Nanobody substitutions against a trypanosomatid gluconokinase

Target, gluconokinase from Trypanosomatidae (possibly a single domain of the protein): MSRKVSAVVVCGPSGVGKTTVGRKLAALFKCRFEEADDYHSDANKEKMRSGVPLTDDDRAPWLRRLQKGVLAPCQGLGTASMVLPCSALRRCYRDALRGMDYCKNSKAAANTLQHTDAFFLLLSGDVKLIEERLQARQGHFMSTSLHGSQTATSEALKPTELGSTVDLDDPPSLIATEAAELIRIATTSSLRISPQPPPTDAWPGQRMLQPLSL

Starting nanobody (VHH): EVQLLESGGGEVQPGGSLRLSCAASGFTVSDYFMSWYRQAPGKQREWVSTISFRGDLFYAESVKGRFTISRDNAKNTLYLQMSSLRAEDTAVYYCARKGVEIDLYTFTTYFVWGQGTLVTVKP

Predicted structure:
């Protein structure tokens, strides 16, 4: 059975290129683009500027605003009608963006949220590469402490989440092109459930003693 | 059985040219993203170039303008045309197929690798 995809959420820690990948992907689909960080409260923005990690209580109204105001209106408008760069590091955040119960909060669970068919594109990579990108940004004034906090809270996609994890070693245009093709496959093909694992994925070259390959 | 066999490596002077080939069997190259990677001695793996199944071309900044990736669907073969070679291009070059497996809804990518072919650009 083919899957529905109304929106693409580009996930990952701050500074990993979510916006760059997202803009390229929106250009490929010729669709709307929104920055999730634009929807934070002024209080949340101040916490982020000061290097203080947001709590789940800080995020709840933000995620609700994104889901109800940005993602839900895209349902039924066609395949991949919206691209949203959004950290969405934890599975419960991604559930909230899909209109699922964020927690046992009765008002959110009272079906005030319309389900959204999101494809999650999770940008993943070497910690050192992420640090280099953060240091190269203009206006960078923080240590890596905020990045470390986001990396520690990042959760891999589980099999029930429609999406893919992509390697930050690839350039943004390749990442966007691959994601577009995966979305086309997901929406136009019947997909098998529980495929067998691939036989091998081992890099054939010389293993480095530094921890960047395995 | 899926296999990738690289050839065309060798020694070359700076500014010279080589063409690498990657003969594929057990699958159709135009159905996958096909890539070249390289590893110089003592260095980490480096991505070089990719061709999508739709024919879109991607290059690492260090090789842009000097290297051209292509494929011949009739021969089921991937190529890397290298020109204006420099000493820093010395490496073992690997052909790769990026495959996709599906677990319920989540796409998981993995690579099938060739054995590599050595390119040496004399200093």

The site comprised a target helix spanning S173 to A186, a loop and strand from L157 to D167, and a proline-rich stretch around W203. The nanobody's CDR1 and CDR2 faced the helix, CDR3 reached all three regions, and framework residues met the start of the helix and surrounded target W203. Residues are numbered sequentially along each chain, without an antibody numbering scheme.

All structures were predicted, and every outcome was computed from the modelled interface rather than measured. Each candidate was made from, and compared with, the best design up to that point, called the baseline.

1. S52R replaced a CDR2 serine that had no consistent contact with the target. The modelled interaction became far weaker, and the starting design remained the baseline. The candidate could not be placed reliably on the target, so its contacts were unknown. A long, charged arginine may have been hard to accommodate where a small residue had sat.

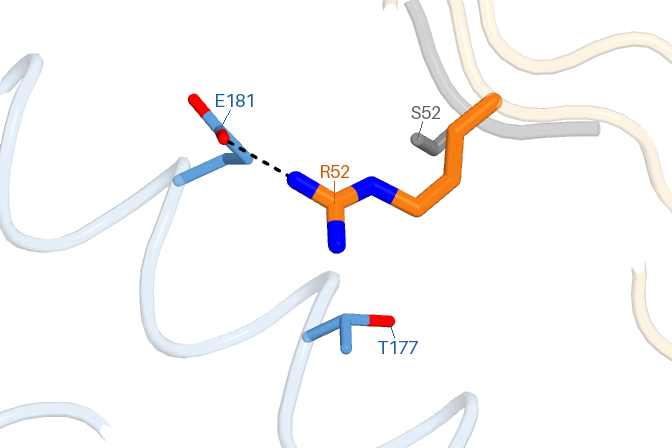
S52R with target T177 and E181, showing the old side chain in gray, the new one in orange and target residues in blue. The close-ups each come from a single predicted structure, whose polar contacts are dashed; the description keeps to bonds found in a majority of the models.

2. Y110W and F111L were made together late in CDR3. Y110 had rested against target P198 and D201, while the backbone of F111 had hydrogen-bonded to D201. The pair weakened the predicted interaction and was dropped. No dependable binding geometry emerged, and the effect of enlarging one ring could not be separated from that of removing the other.

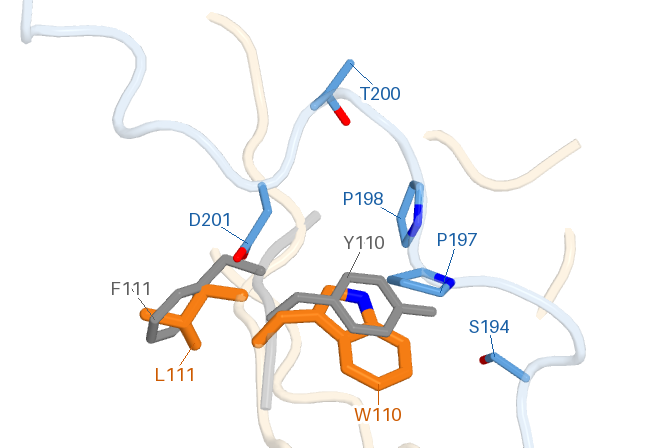
Y110W and F111L with target P197, P198, T200 and D201.

3. L104V shortened a CDR3 residue that lay against target P159 and T160 and hydrogen-bonded through its backbone to target R3. The modelled interaction grew stronger, and this candidate became the baseline. Valine kept the same contacts. Elsewhere, binder V100 reached target I193, while binder Q39 lost its contact with target G205 and its hydrogen bond to Q206. Leucine may have suited the loop's shape less well, although the local contacts did not explain the gain.

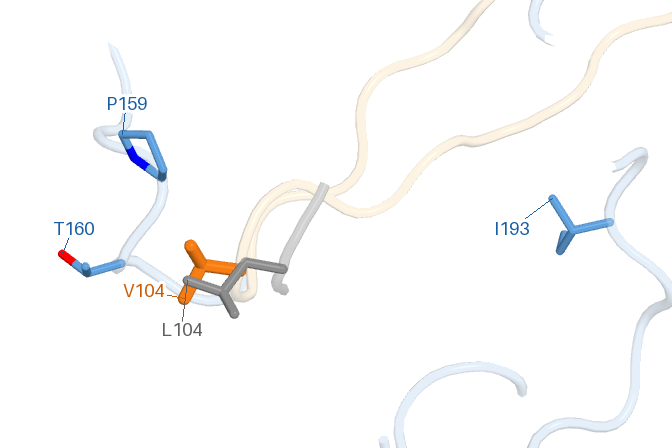
L104V with target P159, T160 and I193.

4. F107L removed a CDR3 ring that sat among target F119, L182, I185 and A186, at a position whose backbone paired with target G163. Predicted binding was far weaker, so the baseline stood. The model gave no trustworthy placement for the nanobody. With the neighbours it had in this design, the smaller leucine may have covered too little of that hydrophobic patch.

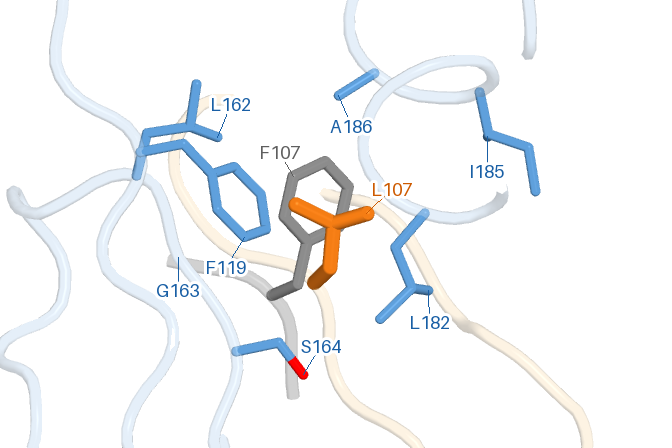
F107L with target F119, G163, L182, I185 and A186.

5. E101R and T106S both altered CDR3. E101 had no regular partner, whereas T106 touched target L157 and P159 and hydrogen-bonded to the backbone of K158, P159 and E161. The result was a weaker modelled interaction, and neither substitution was kept. R101 only grazed target S194 and Q196, S106 retained just the contact with P159, and binder D103 and V104 came away from that proline. A looser hold on the target loop was a plausible cause, but neither substitution was tested alone.

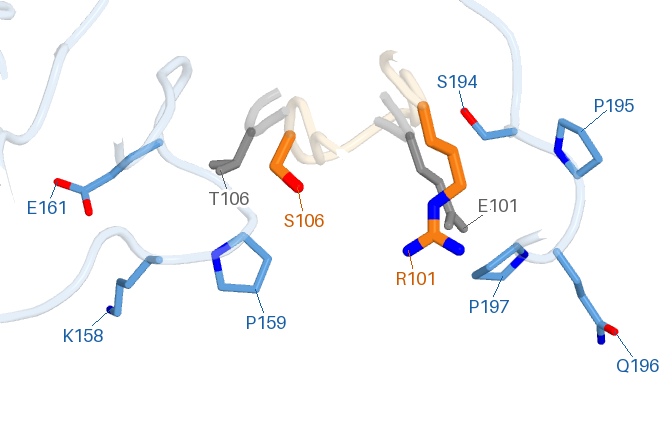
E101R and T106S with target K158, P159, E161, S194 and Q196.

6. F53N put a small polar residue in place of a CDR2 phenylalanine that leaned on target E181. This strengthened the modelled interaction and was carried forward alongside L104V. N53 made only light contact with E181. Binder I102 and Y110 picked up contacts with target L191 and D201, respectively, and binder V100 lost target I193. An amide probably made a better neighbour for the charged glutamate than a hydrophobic ring did.

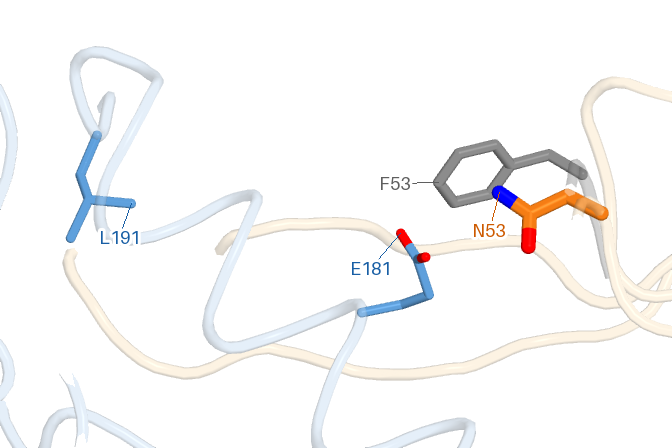
F53N with target E181 and L191.

7. F107L and T109I were combined in CDR3. F107 had contacted target F119, L182, I185, A186 and L191, while T109 had only brushed target S164 and T165. The predicted interaction became stronger, and both substitutions entered the baseline. L107 kept the backbone hydrogen bonds to target G163 and S164 and still met L182, I185 and A186, and I109 now also pressed against L182. Isoleucine may have supplied hydrophobic surface that leucine lacked in candidate 4. However, T109I was never tried alone and F53N had been added since, so the credit could not be assigned to one substitution.

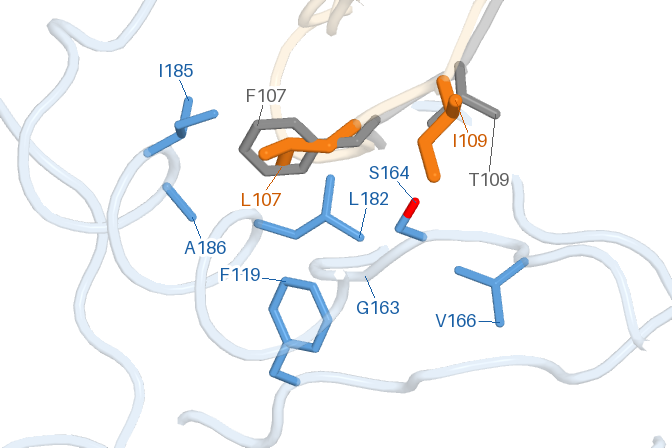
F107L and T109I with target F119, G163, S164, L182, I185 and A186.

8. Y105L exchanged a CDR3 tyrosine that touched target R3, T160, L162 and L191 and formed a main-chain hydrogen bond with P159. Modelled binding was essentially unchanged, and the baseline kept its tyrosine. Leucine preserved all of these contacts except L191, and binder Y110 lost target P199. The aromatic ring and its hydroxyl therefore seemed dispensable here.

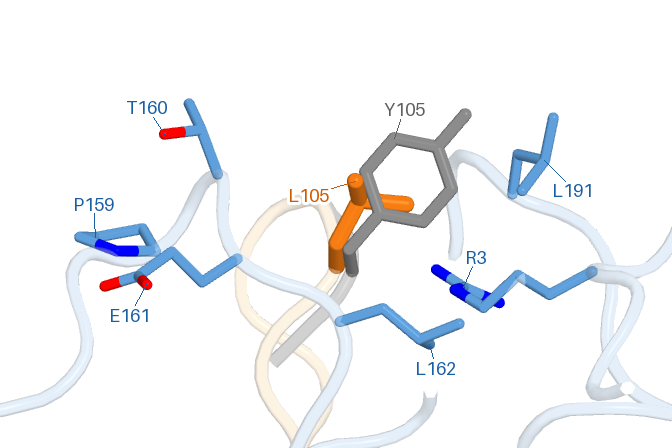
Y105L with target R3, P159, T160, L162 and L191.

9. V104G removed the side chain from a CDR3 residue that, in this baseline, touched target P159 and made backbone hydrogen bonds to target R3 and R192. The predicted interaction held about level, and valine stayed. Glycine retained only the bond to R3, and binder T106 lost its hydrogen bonds to target P159. These losses carried no evident cost, suggesting that side-chain packing at binder position 104 contributed little.

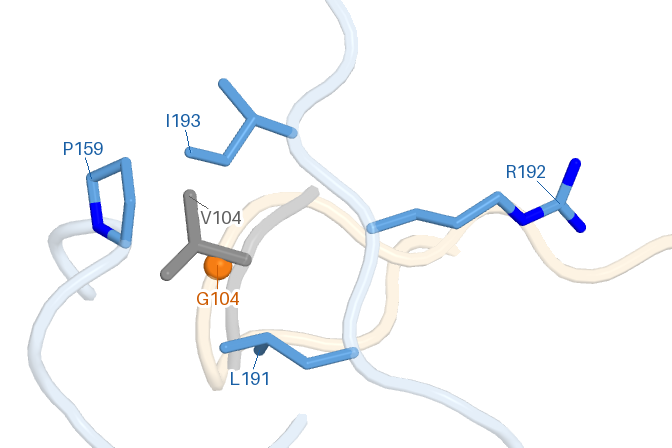
V104G with target P159, L191, R192 and I193.

10. L107N introduced an amide where the CDR3 leucine met target L182, I185 and A186 and bonded through its backbone to G163 and S164. The modelled interaction weakened sharply, and the candidate was set aside. N107 had left the helix, touching target L157 and hydrogen-bonding to the backbone of E161 and T165. Binder residues 103 to 105 also lost contacts with target P159 and R3. Because asparagine is close to leucine in size, its polarity was the likelier mismatch with the hydrophobic patch.

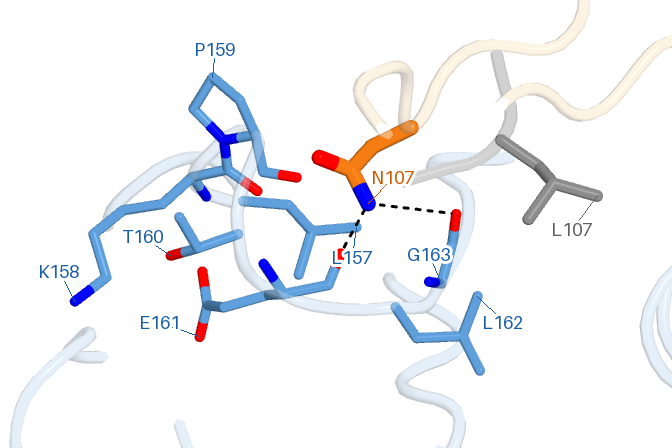
L107N with target L157, P159, E161 and G163.

11. F33H changed a CDR1 phenylalanine that lay across target L174, T177, E178 and E181 on the helix. A weaker predicted interaction followed, so phenylalanine was retained. Histidine made only glancing contact with T177, E178 and E181, and binder Y110 lost target P199. The smaller, more polar ring probably covered the helix face less fully.

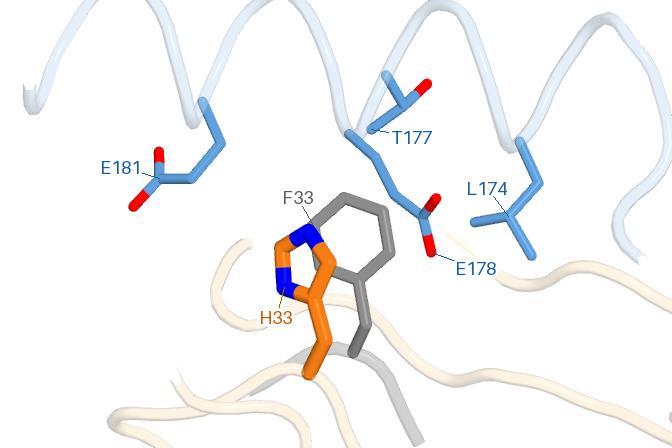
F33H with target L174, T177, E178 and E181.

12. F33D replaced the same helix-facing ring with a short acidic side chain. Modelled binding became far weaker, leaving the baseline as it was. The predicted arrangement was too uncertain for contacts to be read. Aspartate would both remove the ring's surface and bring negative charge near target E178 and E181, which could explain why it fared worse than histidine.

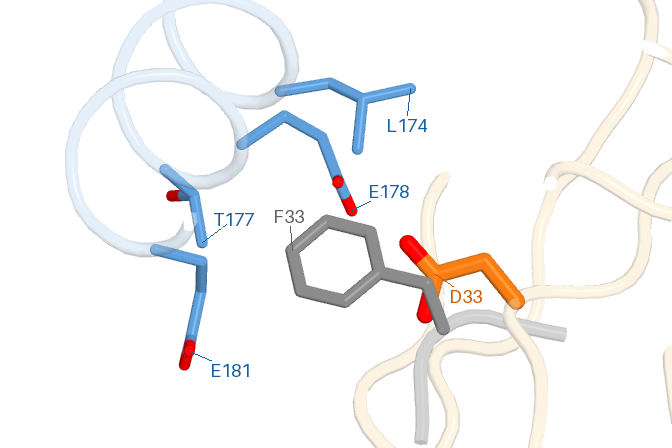
F33D with target L174, T177, E178 and E181.

13. Y105K and L107H were paired in CDR3. Y105 had lain against target R3, T160, L162 and L191, and L107 against L182, I185 and A186. The modelled interaction was much weaker, and the pair was discarded. The nanobody shifted on the target: K105 had no lasting contact, and H107 sat by target L157, K158, P159 and G163. New links from binder Y37 to target D170 and from binder R45 to target D169 did not compensate. The departure of residue 107 from the hydrophobic patch echoed L107N and may have been responsible, though the lysine could also have contributed.

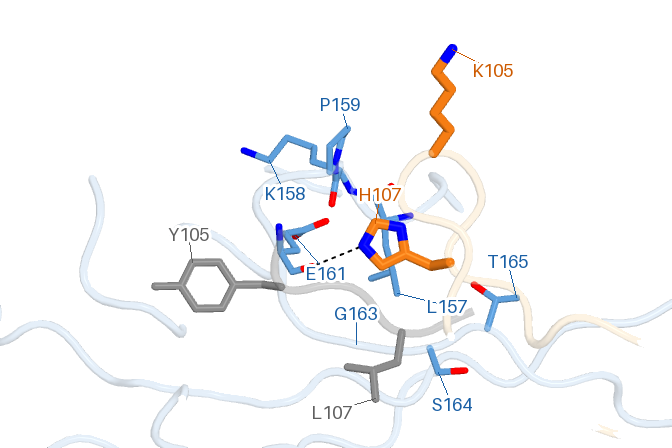
Y105K and L107H with target L157, K158, P159, E161 and G163, with the old binder laid onto the new pose.

14. E101K reversed the charge of a CDR3 glutamate that by now formed a salt bridge with target R192 and touched P199. It made no appreciable difference to predicted binding and was not adopted. Lysine merely skimmed target Q196 and P199, while binder Q44 gained a contact with target M208. The salt bridge apparently added little. This tolerance of a positive residue also pointed indirectly toward T106S as the liability in candidate 5, although that baseline was different.

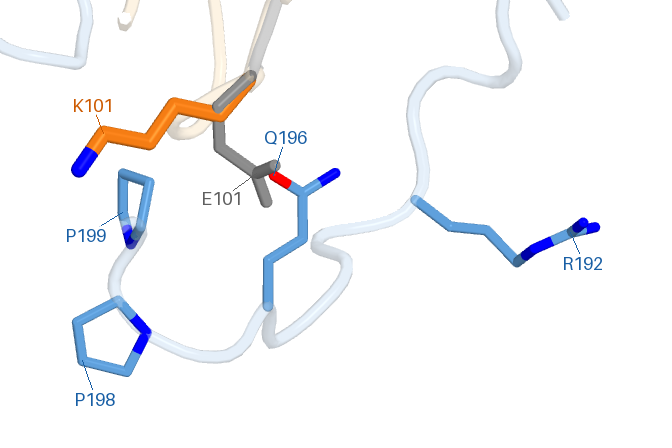
E101K with target R192, Q196, P198 and P199.

15. V104I slightly enlarged the CDR3 valine that touched target P159 and bonded through its backbone to R3 and R192. The modelled interaction was about as strong as before, and the baseline stood. Isoleucine kept the contacts with R3 and P159 but lacked the bond to R192. As with glycine, the result suggested little dependence on side-chain size at this position.

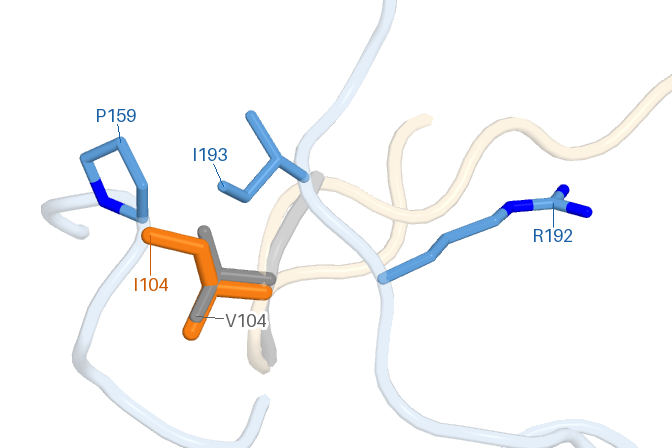
V104I with target P159, R192 and I193.

16. T108I altered a CDR3 threonine that had only marginal contact with target S164. Predicted strength hardly moved, so threonine remained. Isoleucine found no consistent partner. Binder Y110 traded target P199 for P197, and binder Y105 lost target L162. The added hydrophobic surface presumably brought no benefit because it did not engage the target.

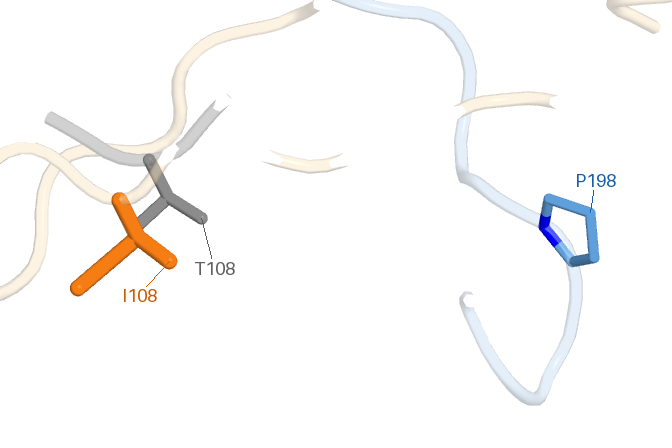
T108I with target P198.

17. Y105H and Y110F changed two CDR3 tyrosines, the first touching target R3, T160, L162 and L191 and the second target P199. Together they left the modelled interaction about the same, and neither was carried forward. H105 hydrogen-bonded to R3, touched T160 and kept the main-chain bond with target P159, while F110 rested on target P198. Unless the two effects cancelled, neither tyrosine hydroxyl appeared important.

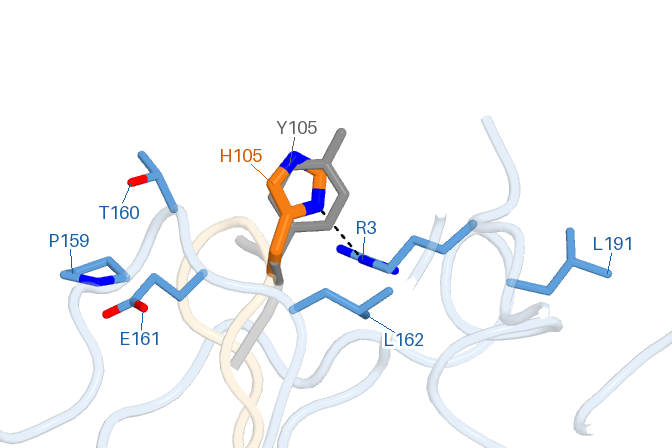
Y105H with target R3, P159, T160, L162 and L191.

18. Y105G removed the whole CDR3 side chain that lay against target R3, T160, L162 and L191. Computed binding stayed close to that of the baseline, which was retained. Glycine kept only the main-chain hydrogen bond with target P159, and binder Y110 lost target P199. Leucine and histidine had preserved the same bond, so this position seemed to act mainly through its backbone.

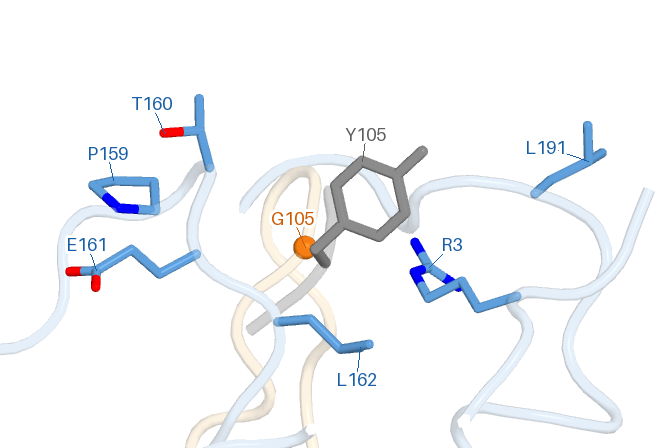
Y105G with target R3, P159, T160, L162 and L191.

The best design in the series was candidate 7, which carried F53N, L104V, F107L and T109I. Its modelled interaction was far stronger than that of the starting design, and its interface was predicted with confidence.

Final nanobody: EVQLLESGGGEVQPGGSLRLSCAASGFTVSDYFMSWYRQAPGKQREWVSTISNRGDLFYAESVKGRFTISRDNAKNTLYLQMSSLRAEDTAVYYCARKGVEIDVYTLTIYFVWGQGTLVTVKP

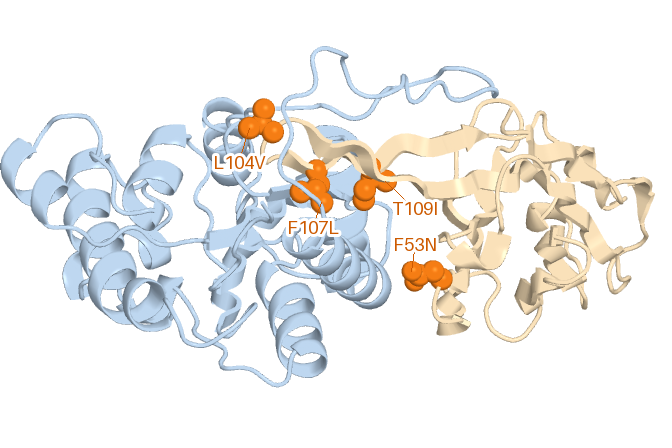
The whole final complex, with the target in pale blue, the binder in pale orange and the side chains that differ from the start as orange spheres.

Overall, the predictions favored hydrophobic cover of the target helix. Binder L107, I109 and V100 shared the patch formed by target L182, I185 and A186, while binder F33 spanned target L174 to E181. Position 107 suited phenylalanine or, in a design that also had I109 and N53, leucine. At binder position 53, a small polar side chain was preferred to a ring, and N53 hydrogen-bonded to target E181 in the final model.

Along the target loop around P159, the favored design relied on backbone hydrogen bonds and on binder T106, where threonine was the safer choice. Binder positions 101, 105 and 108 tolerated quite different side chains, and valine, isoleucine and glycine fared similarly at 104. The framework contacts around target W203 and the salt bridges from binder K98 to target D170 and E178 appeared in both the starting and final models, but those binder residues were never varied.

The predictions argued against polar residues at binder position 107, histidine and especially aspartate at 33, arginine at 52, and the pairs Y110W with F111L and E101R with T106S.